A phenylalanine, set in a strand between a valine and a lysine, marks this site on a lipocalin-like domain-containing protein from Maribacter. The binder was a 66-residue minibinder. All structures and outcomes here were predicted by computer, and none was checked by experiment.

Target: MKKPFNLLLLAVLAIFQLSCSNDDDNNEASLNSKSVTDCGELTVSPTGVQVCMTGAEFALPNETITYAAEYNSNLARFTWTIISGDMEIINIEYSATDGISKSIATVKFNPDFNGNGVIKMLAKDSKGSGVFKHEVALEKTN

Starting design: NDEYEFYYKDEDYEVEIEIEDKDGIYEIKKKIIDKKTGEEYEFYFKEEKKGNKPPKFLLNPDELLQ

In silico complex, binder last:
Amino acid sequence: MKKPFNLLLLAVLAIFQLSCSNDDDNNEASLNSKSVTDCGELTVSPTGVQVCMTGAEFALPNETITYAAEYNSNLARFTWTIISGDMEIINIEYSATDGISKSIATVKFNPDFNGNGVIKMLAKDSKGSGVFKHEVALEKTN
Amino acid sequence: NDEYEFYYKDEDYEVEIEIEDKDGIYEIKKKIIDKKTGEEYEFYFKEEKKGNKPPKFLLNPDELLQ
């Protein structure tokens, strides 16, 4: 029998190194004024679910915009998906503090973006989940 | 039209809520299982959306059947 164990270990190290490389790089492109980094005031509760997602409802081609989601659990997992529209997620950040999990998705709107965008966000923990399907239309310039 | 799906469970309840925002009117479907009795509840109703803020979903299990 072959032992594939070493290949799995290398994959874990590669993922871990990618996570650690962005800590001190504050020289990235400045955030668009449409960008958000939080979506509201959630409270820690032993029961129930509190979840939010927010961000721009309109975008131009070639823009880079962030979207924010929060969940009232330290252990929530976030999944961001582009359902439709000529755009892509280029970065996802995660943090958890004081009983609240937070995720920020950076979305690049491609040169051919023509509206009909839908961004899906799923947030879940062991007790519950929330799904948001957020529409993004083409911003009219005149 | 934005869509929202929420799920929650504990020892006493399992809850699924689906919401569709159709032009400022929320169409809501709520399914609740009371695990102590085995009863299932389904609710369908509409609510006019108040304000322009993006939705924040709050589920309080103590109010599920009220």

At the start, the binder's first strand paired with the target backbone from Lys127 to Lys133, and its fifth strand paired with target Val49 and Val51. Below, residues belong to the binder unless marked as the target's.

## Trial 1: positions 1 and 56

With Asn1 to Asp and Lys56 to Leu, the variant was expected to bind on par with the starting design. At the N-terminus, Asp kept the backbone hydrogen bond to target Glu135. In the fifth strand, Leu still rested on target Leu42 but could not replace the lysine's hydrogen bond to the backbone of target Glu41. The pose shifted, and neither swap was kept.

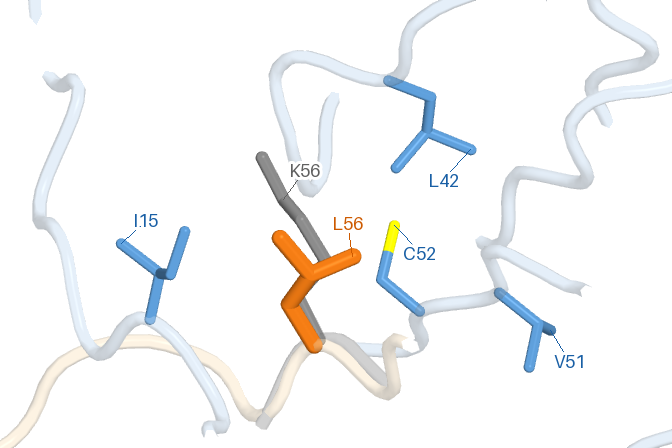
Lys56 to Leu near target Leu42, Val51 and Cys52, with the old binder laid onto the new pose, the old side chain gray, the new one orange and target residues blue. Dashes in these pictures mark polar contacts in a single prediction; the text goes by what most predictions agree on, which may be fewer bonds.

## Trial 2: positions 5 and 58

Glu5 to Ser and Leu58 to Ser were modeled together and appeared to enhance binding. Ser5 preserved the first strand's pairing with target Val131. In the fifth strand, Ser58 lay against target Gln50 as Leu had and added a hydrogen bond to it. A hydroxyl plausibly suits that amide, though either swap could account for the gain. Both were carried forward.

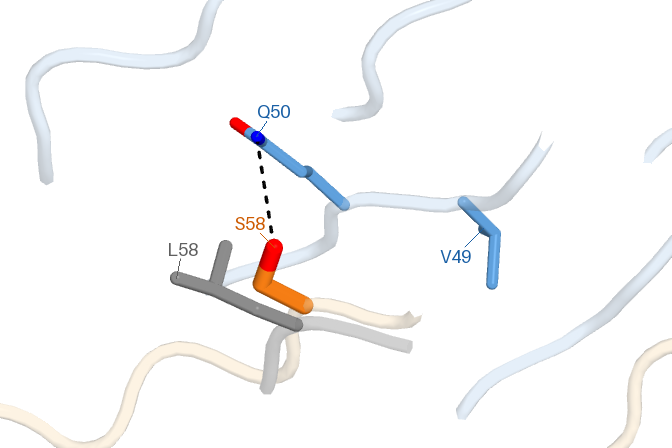
Leu58 to Ser beside target Val49 and Gln50.

## Trial 3: position 57

According to the prediction, Phe57 to Asp made the binder worse at holding the target. This fifth-strand Phe had covered target Val49 and Val51 while pairing with the latter's backbone. With Asp, the binder could not be placed reliably, probably because a short, charged side chain is a poor partner for valines. Phe stayed.

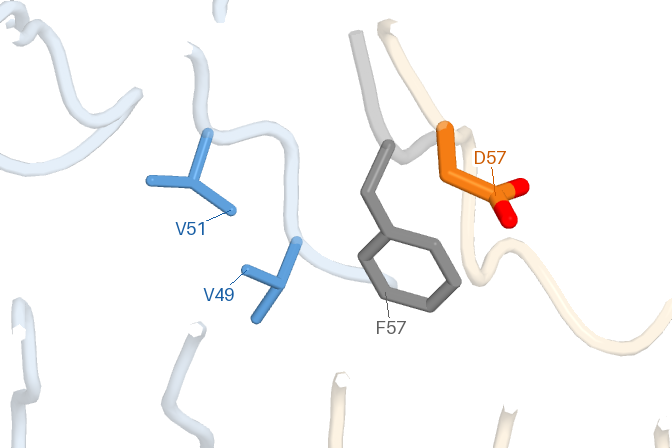
Phe57 to Asp beside target Val49 and Val51.

## Trial 4: positions 1, 6 and 9

The binder bearing Asn1 to His, Phe6 to Thr and Lys9 to His underperformed the best design so far in the prediction. His1 only grazed target Glu135, losing the hydrogen bond. In the first strand, the smaller Thr6 still met target Val51 and Gly130 but no longer reached target Phe132.

His9 added packing on target Lys127 and a hydrogen bond to the backbone of target Ser126, and Lys49 formed a salt bridge with target Glu57. These gains apparently did not offset the losses, which included packing by Ser58 and Pro61. The set was dropped.

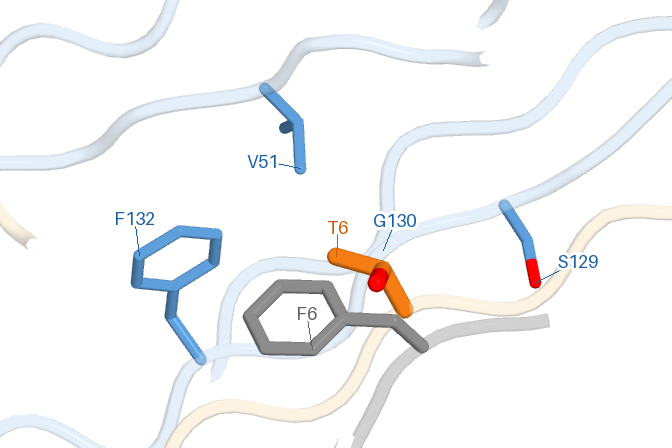
Phe6 to Thr among target Val51, Ser129, Gly130 and Phe132.

## Trial 5: position 59

The Leu59 to Thr variant was expected to bind about as well as the best design so far. Thr kept the fifth strand paired with target Val49, and added packing and another hydrogen bond to that residue's backbone. Tyr8 and Asn60 reached target Thr47, while Pro61 left target Gly48. The extra contacts brought no clear benefit, and Leu remained.

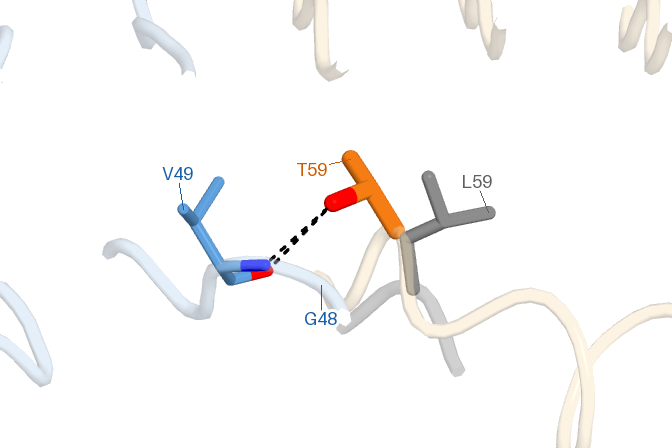
Leu59 to Thr beside target Gly48 and Val49.

## Trial 6: positions 6, 45 and 53

Modeling Phe6 to Leu, Phe45 to Tyr and Lys53 to Gln together suggested improved binding. Leu6 touched only target Val51, giving up target Gly130 and Phe132. Position 45, in the fourth strand, and position 53, in a loop, had no lasting target contact before or after. Pro55 gained a backbone hydrogen bond with target Met53. A smaller hydrophobic residue at position 6 may have let the strands settle, but its effect was not isolated. All three swaps were kept.

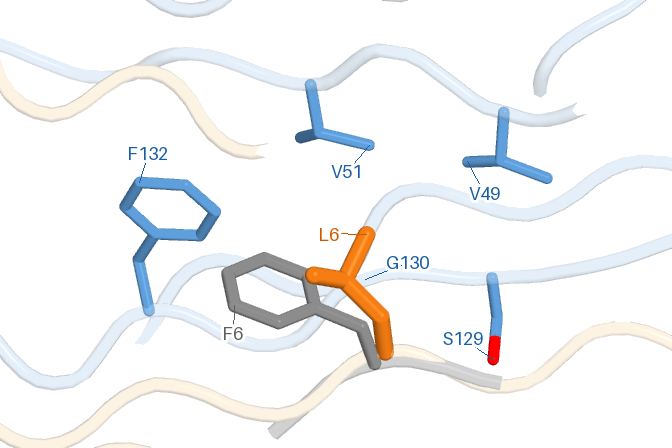
Phe6 to Leu among target Val49, Val51, Ser129, Gly130 and Phe132.

## Trial 7: position 59

Leu59 to Phe was predicted to make the binder far better at holding the target. Backbone pairing with target Val49 was unchanged. Nearby, Lys56 gained packing on target Gln50 and Asn60 a hydrogen bond to target Thr47, while Ser58 lost its hydrogen bond to target Gln50. The ring made no new target contact itself, so it may have helped by seating the fifth strand differently. Phe59 was carried forward.

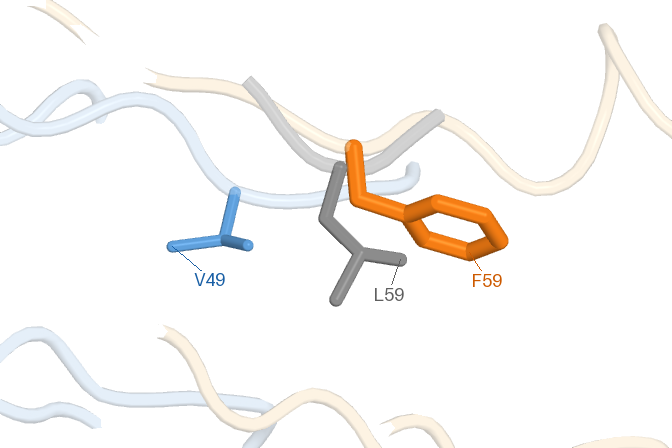
Leu59 to Phe beside target Val49.

## Trial 8: positions 6 and 59

In the model, the binder with Leu6 to Met and Phe59 to Tyr fell far short of the best design so far. Met6 reached target Val49 as well as Val51, and Tyr59 kept its backbone pairing. However, Pro55 lost its bond with target Met53, and Lys56 came off target Gln50. Either the longer Met or the added hydroxyl could have disturbed the fit. Neither was kept.

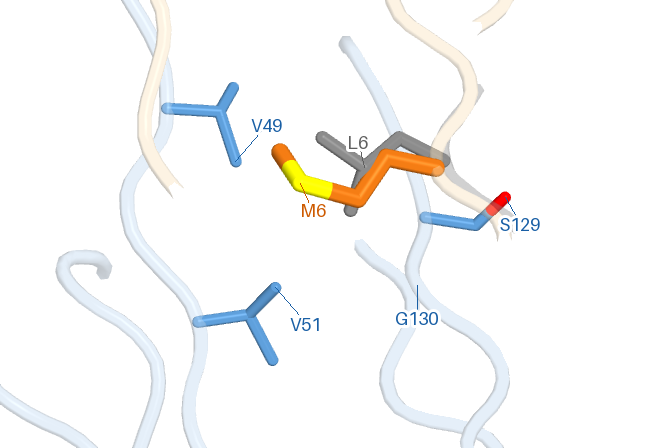
Leu6 to Met among target Val49, Val51, Ser129 and Gly130.

## Trial 9: position 3

The Glu3 to Leu variant was predicted to bind more weakly than the best design so far. The first strand still paired with target Lys133, and Asp62 gained a hydrogen bond to target Thr47. These contacts did not explain the decline, although losing a negative charge near that lysine may have mattered. Glu was retained.

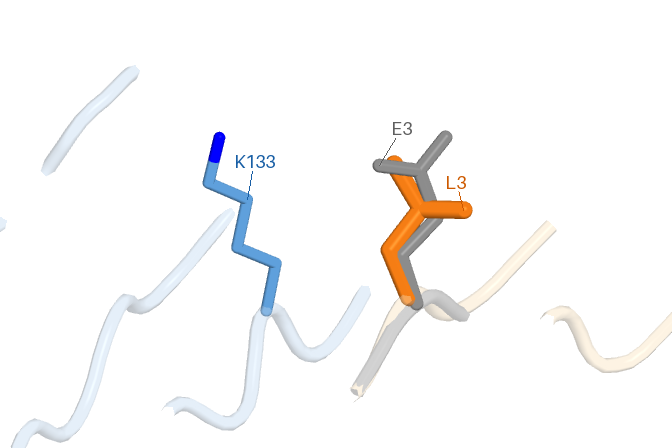
Glu3 to Leu beside target Lys133.

## Trial 10: positions 7, 8 and 55

Tyr7 to Leu, Tyr8 to His and Pro55 to Gly, modeled together, appeared to impair binding severely. No dependable placement emerged. In the first strand, Tyr7 had paired with target Ser129, and Tyr8 had lain across target Gly48, Val49 and Lys127. Pro55 had bonded to target Met53 and rested on target Phe132. Smaller side chains and a more flexible loop could each have contributed, and all were discarded.

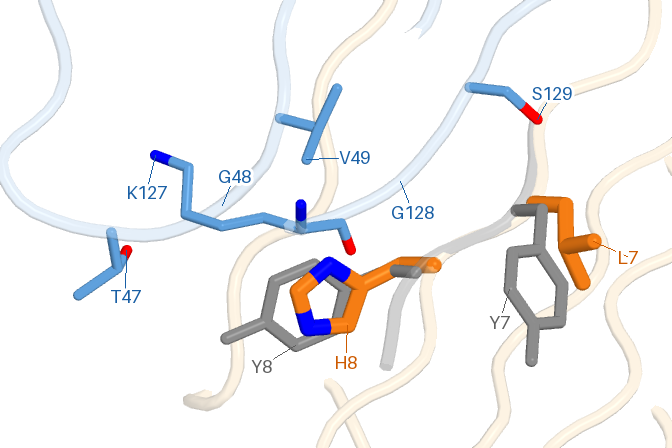
Tyr7 to Leu and Tyr8 to His near target Thr47, Gly48, Val49, Lys127, Gly128 and Ser129.

## Trial 11: positions 4 and 9

By the prediction, Tyr4 to Lys and Lys9 to Ser left the binder much worse at holding the target. Both first-strand positions kept their partners, target Phe132 and Lys127 respectively. Tyr8 gained contacts with target Thr47 and Gly48, but Asp2 lost its hydrogen bond to target His134, Pro55 its bond with target Met53, and Lys56 its packing on target Gln50. Lysine probably covers a phenyl ring less well than tyrosine does, though Ser9 may share the blame. Both swaps were dropped.

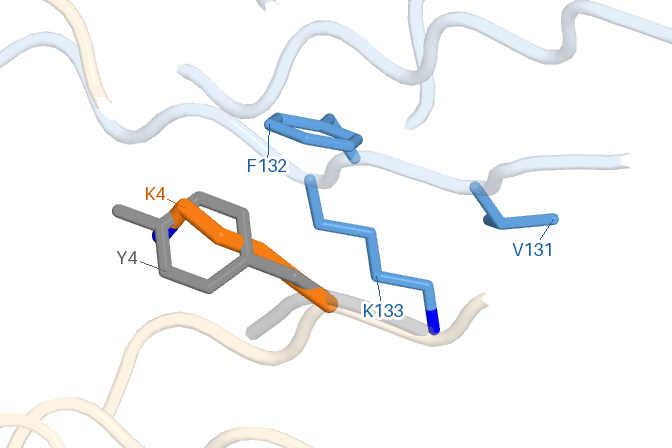
Tyr4 to Lys beside target Val131, Phe132 and Lys133.

## Trial 12: positions 2 and 61

The binder bearing Asp2 to Glu and Pro61 to Arg was computed to perform like the best design so far. Both positions lie in loops. Glu2 kept the hydrogen bonds to target His134 and Glu135, and packed on the latter without Asp's close approach of like charges. Arg61 added a backbone bond with target Thr47, which a proline, lacking an amide hydrogen, cannot donate. With no clear net gain, neither was adopted.

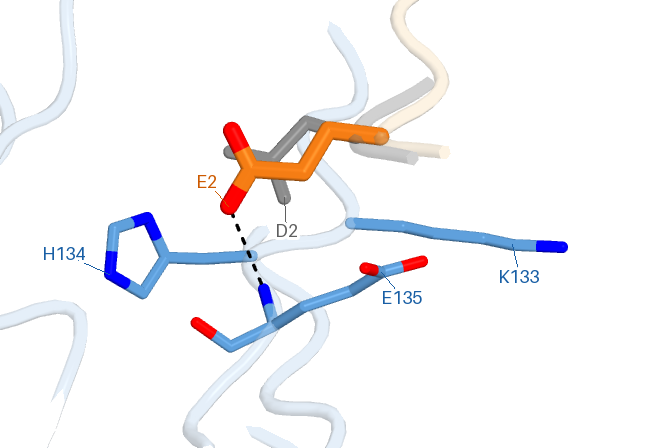
Asp2 to Glu beside target Lys133, His134 and Glu135.

## Trial 13: position 6

The Leu6 to Trp variant was expected to bind far more weakly than the best design so far. Leu had sat against target Val51, whereas Trp yielded no trustworthy complex. The double ring was probably too bulky for this spot, so Leu stayed.

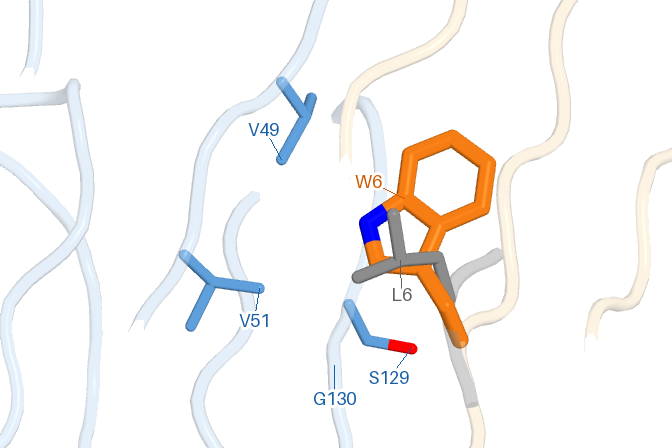
Leu6 to Trp among target Val49, Val51, Ser129 and Gly130.

## Trial 14: position 63

Glu63 to Asp appeared to strengthen binding in the model. This loop position near the C-terminus had no steady hold on the target with either residue, so the contacts offered no explanation. The swap, which shortened the side chain and preserved its charge, was kept.

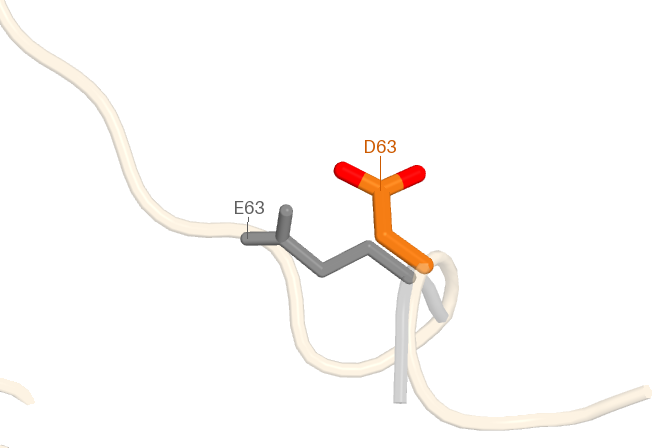
Glu63 to Asp, with no target residue close enough to be drawn.

## Trial 15: position 8

According to the prediction, Tyr8 to Phe weakened the binder's hold. The ring still lay on target Gly48 and Lys127, but it left target Val49 and the pose shifted. The hydroxyl may have helped position the ring, although it had no hydrogen bond to the target in the best design so far. Tyr was retained.

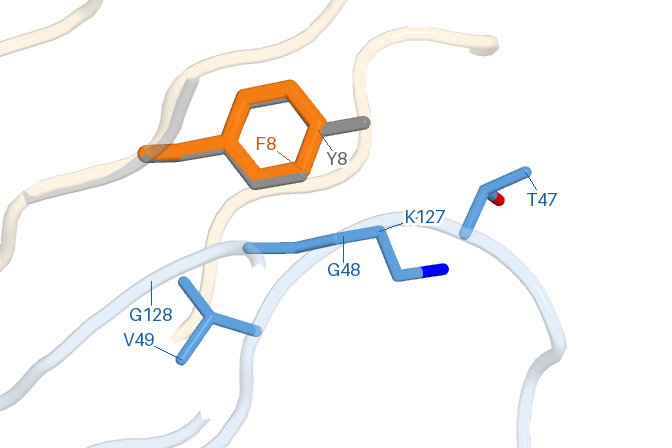
Tyr8 to Phe among target Thr47, Gly48, Val49, Lys127 and Gly128.

## Trial 16: position 3

The binder with Glu3 to Asp was predicted to underperform the best design so far. Backbone pairing with target Lys133 persisted, leaving the decline unexplained by contacts. Because Asp kept the charge, charge alone could not account for the preference here. Glu may combine useful reach with a better tolerance for strand geometry than Asp, and it stayed.

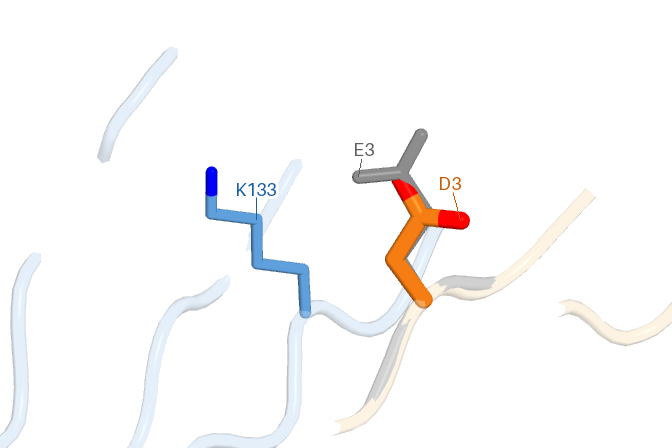
Glu3 to Asp beside target Lys133.

## What the target wants

The best design overall came from trial 14. It carried Glu5 to Ser, Phe6 to Leu, Phe45 to Tyr, Lys53 to Gln, Leu58 to Ser, Leu59 to Phe and Glu63 to Asp. Its interface was modeled with confidence, and it was predicted to bind far better than the start.

Final design: NDEYSLYYKDEDYEVEIEIEDKDGIYEIKKKIIDKKTGEEYEFYYKEEKKGNQPPKFSFNPDDLLQ

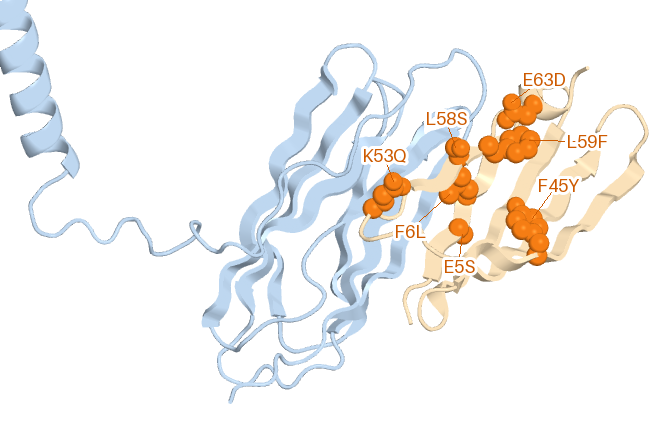
The final complex, with the target pale blue, the binder pale orange and side chains that differ from the start as orange spheres.

The predictions favored a binder that pairs along both target strands: positions 3, 5, 7 and 9 with the stretch from target Lys127 to Lys133, and positions 55, 57 and 59 with the stretch from target Val49 to Met53.

Among side chains, they favored Phe at 57 and 59, Tyr at 8, Glu at 3 and a medium-sized hydrophobic Leu at 6, near the target valines. Tyr4 and Pro55 on target Phe132, and Ser at 5 and 58, were also preferred, but were tested only alongside other swaps. Asp63 helped for no evident reason.

The predictions argued against Asp at 57, Trp at 6, Phe at 8, and Leu or Asp at 3. Met6 with Tyr59, Lys4 with Ser9, and Leu7 with His8 and Gly55 fared very poorly as combinations. Added contacts alone were an unreliable guide to predicted binding.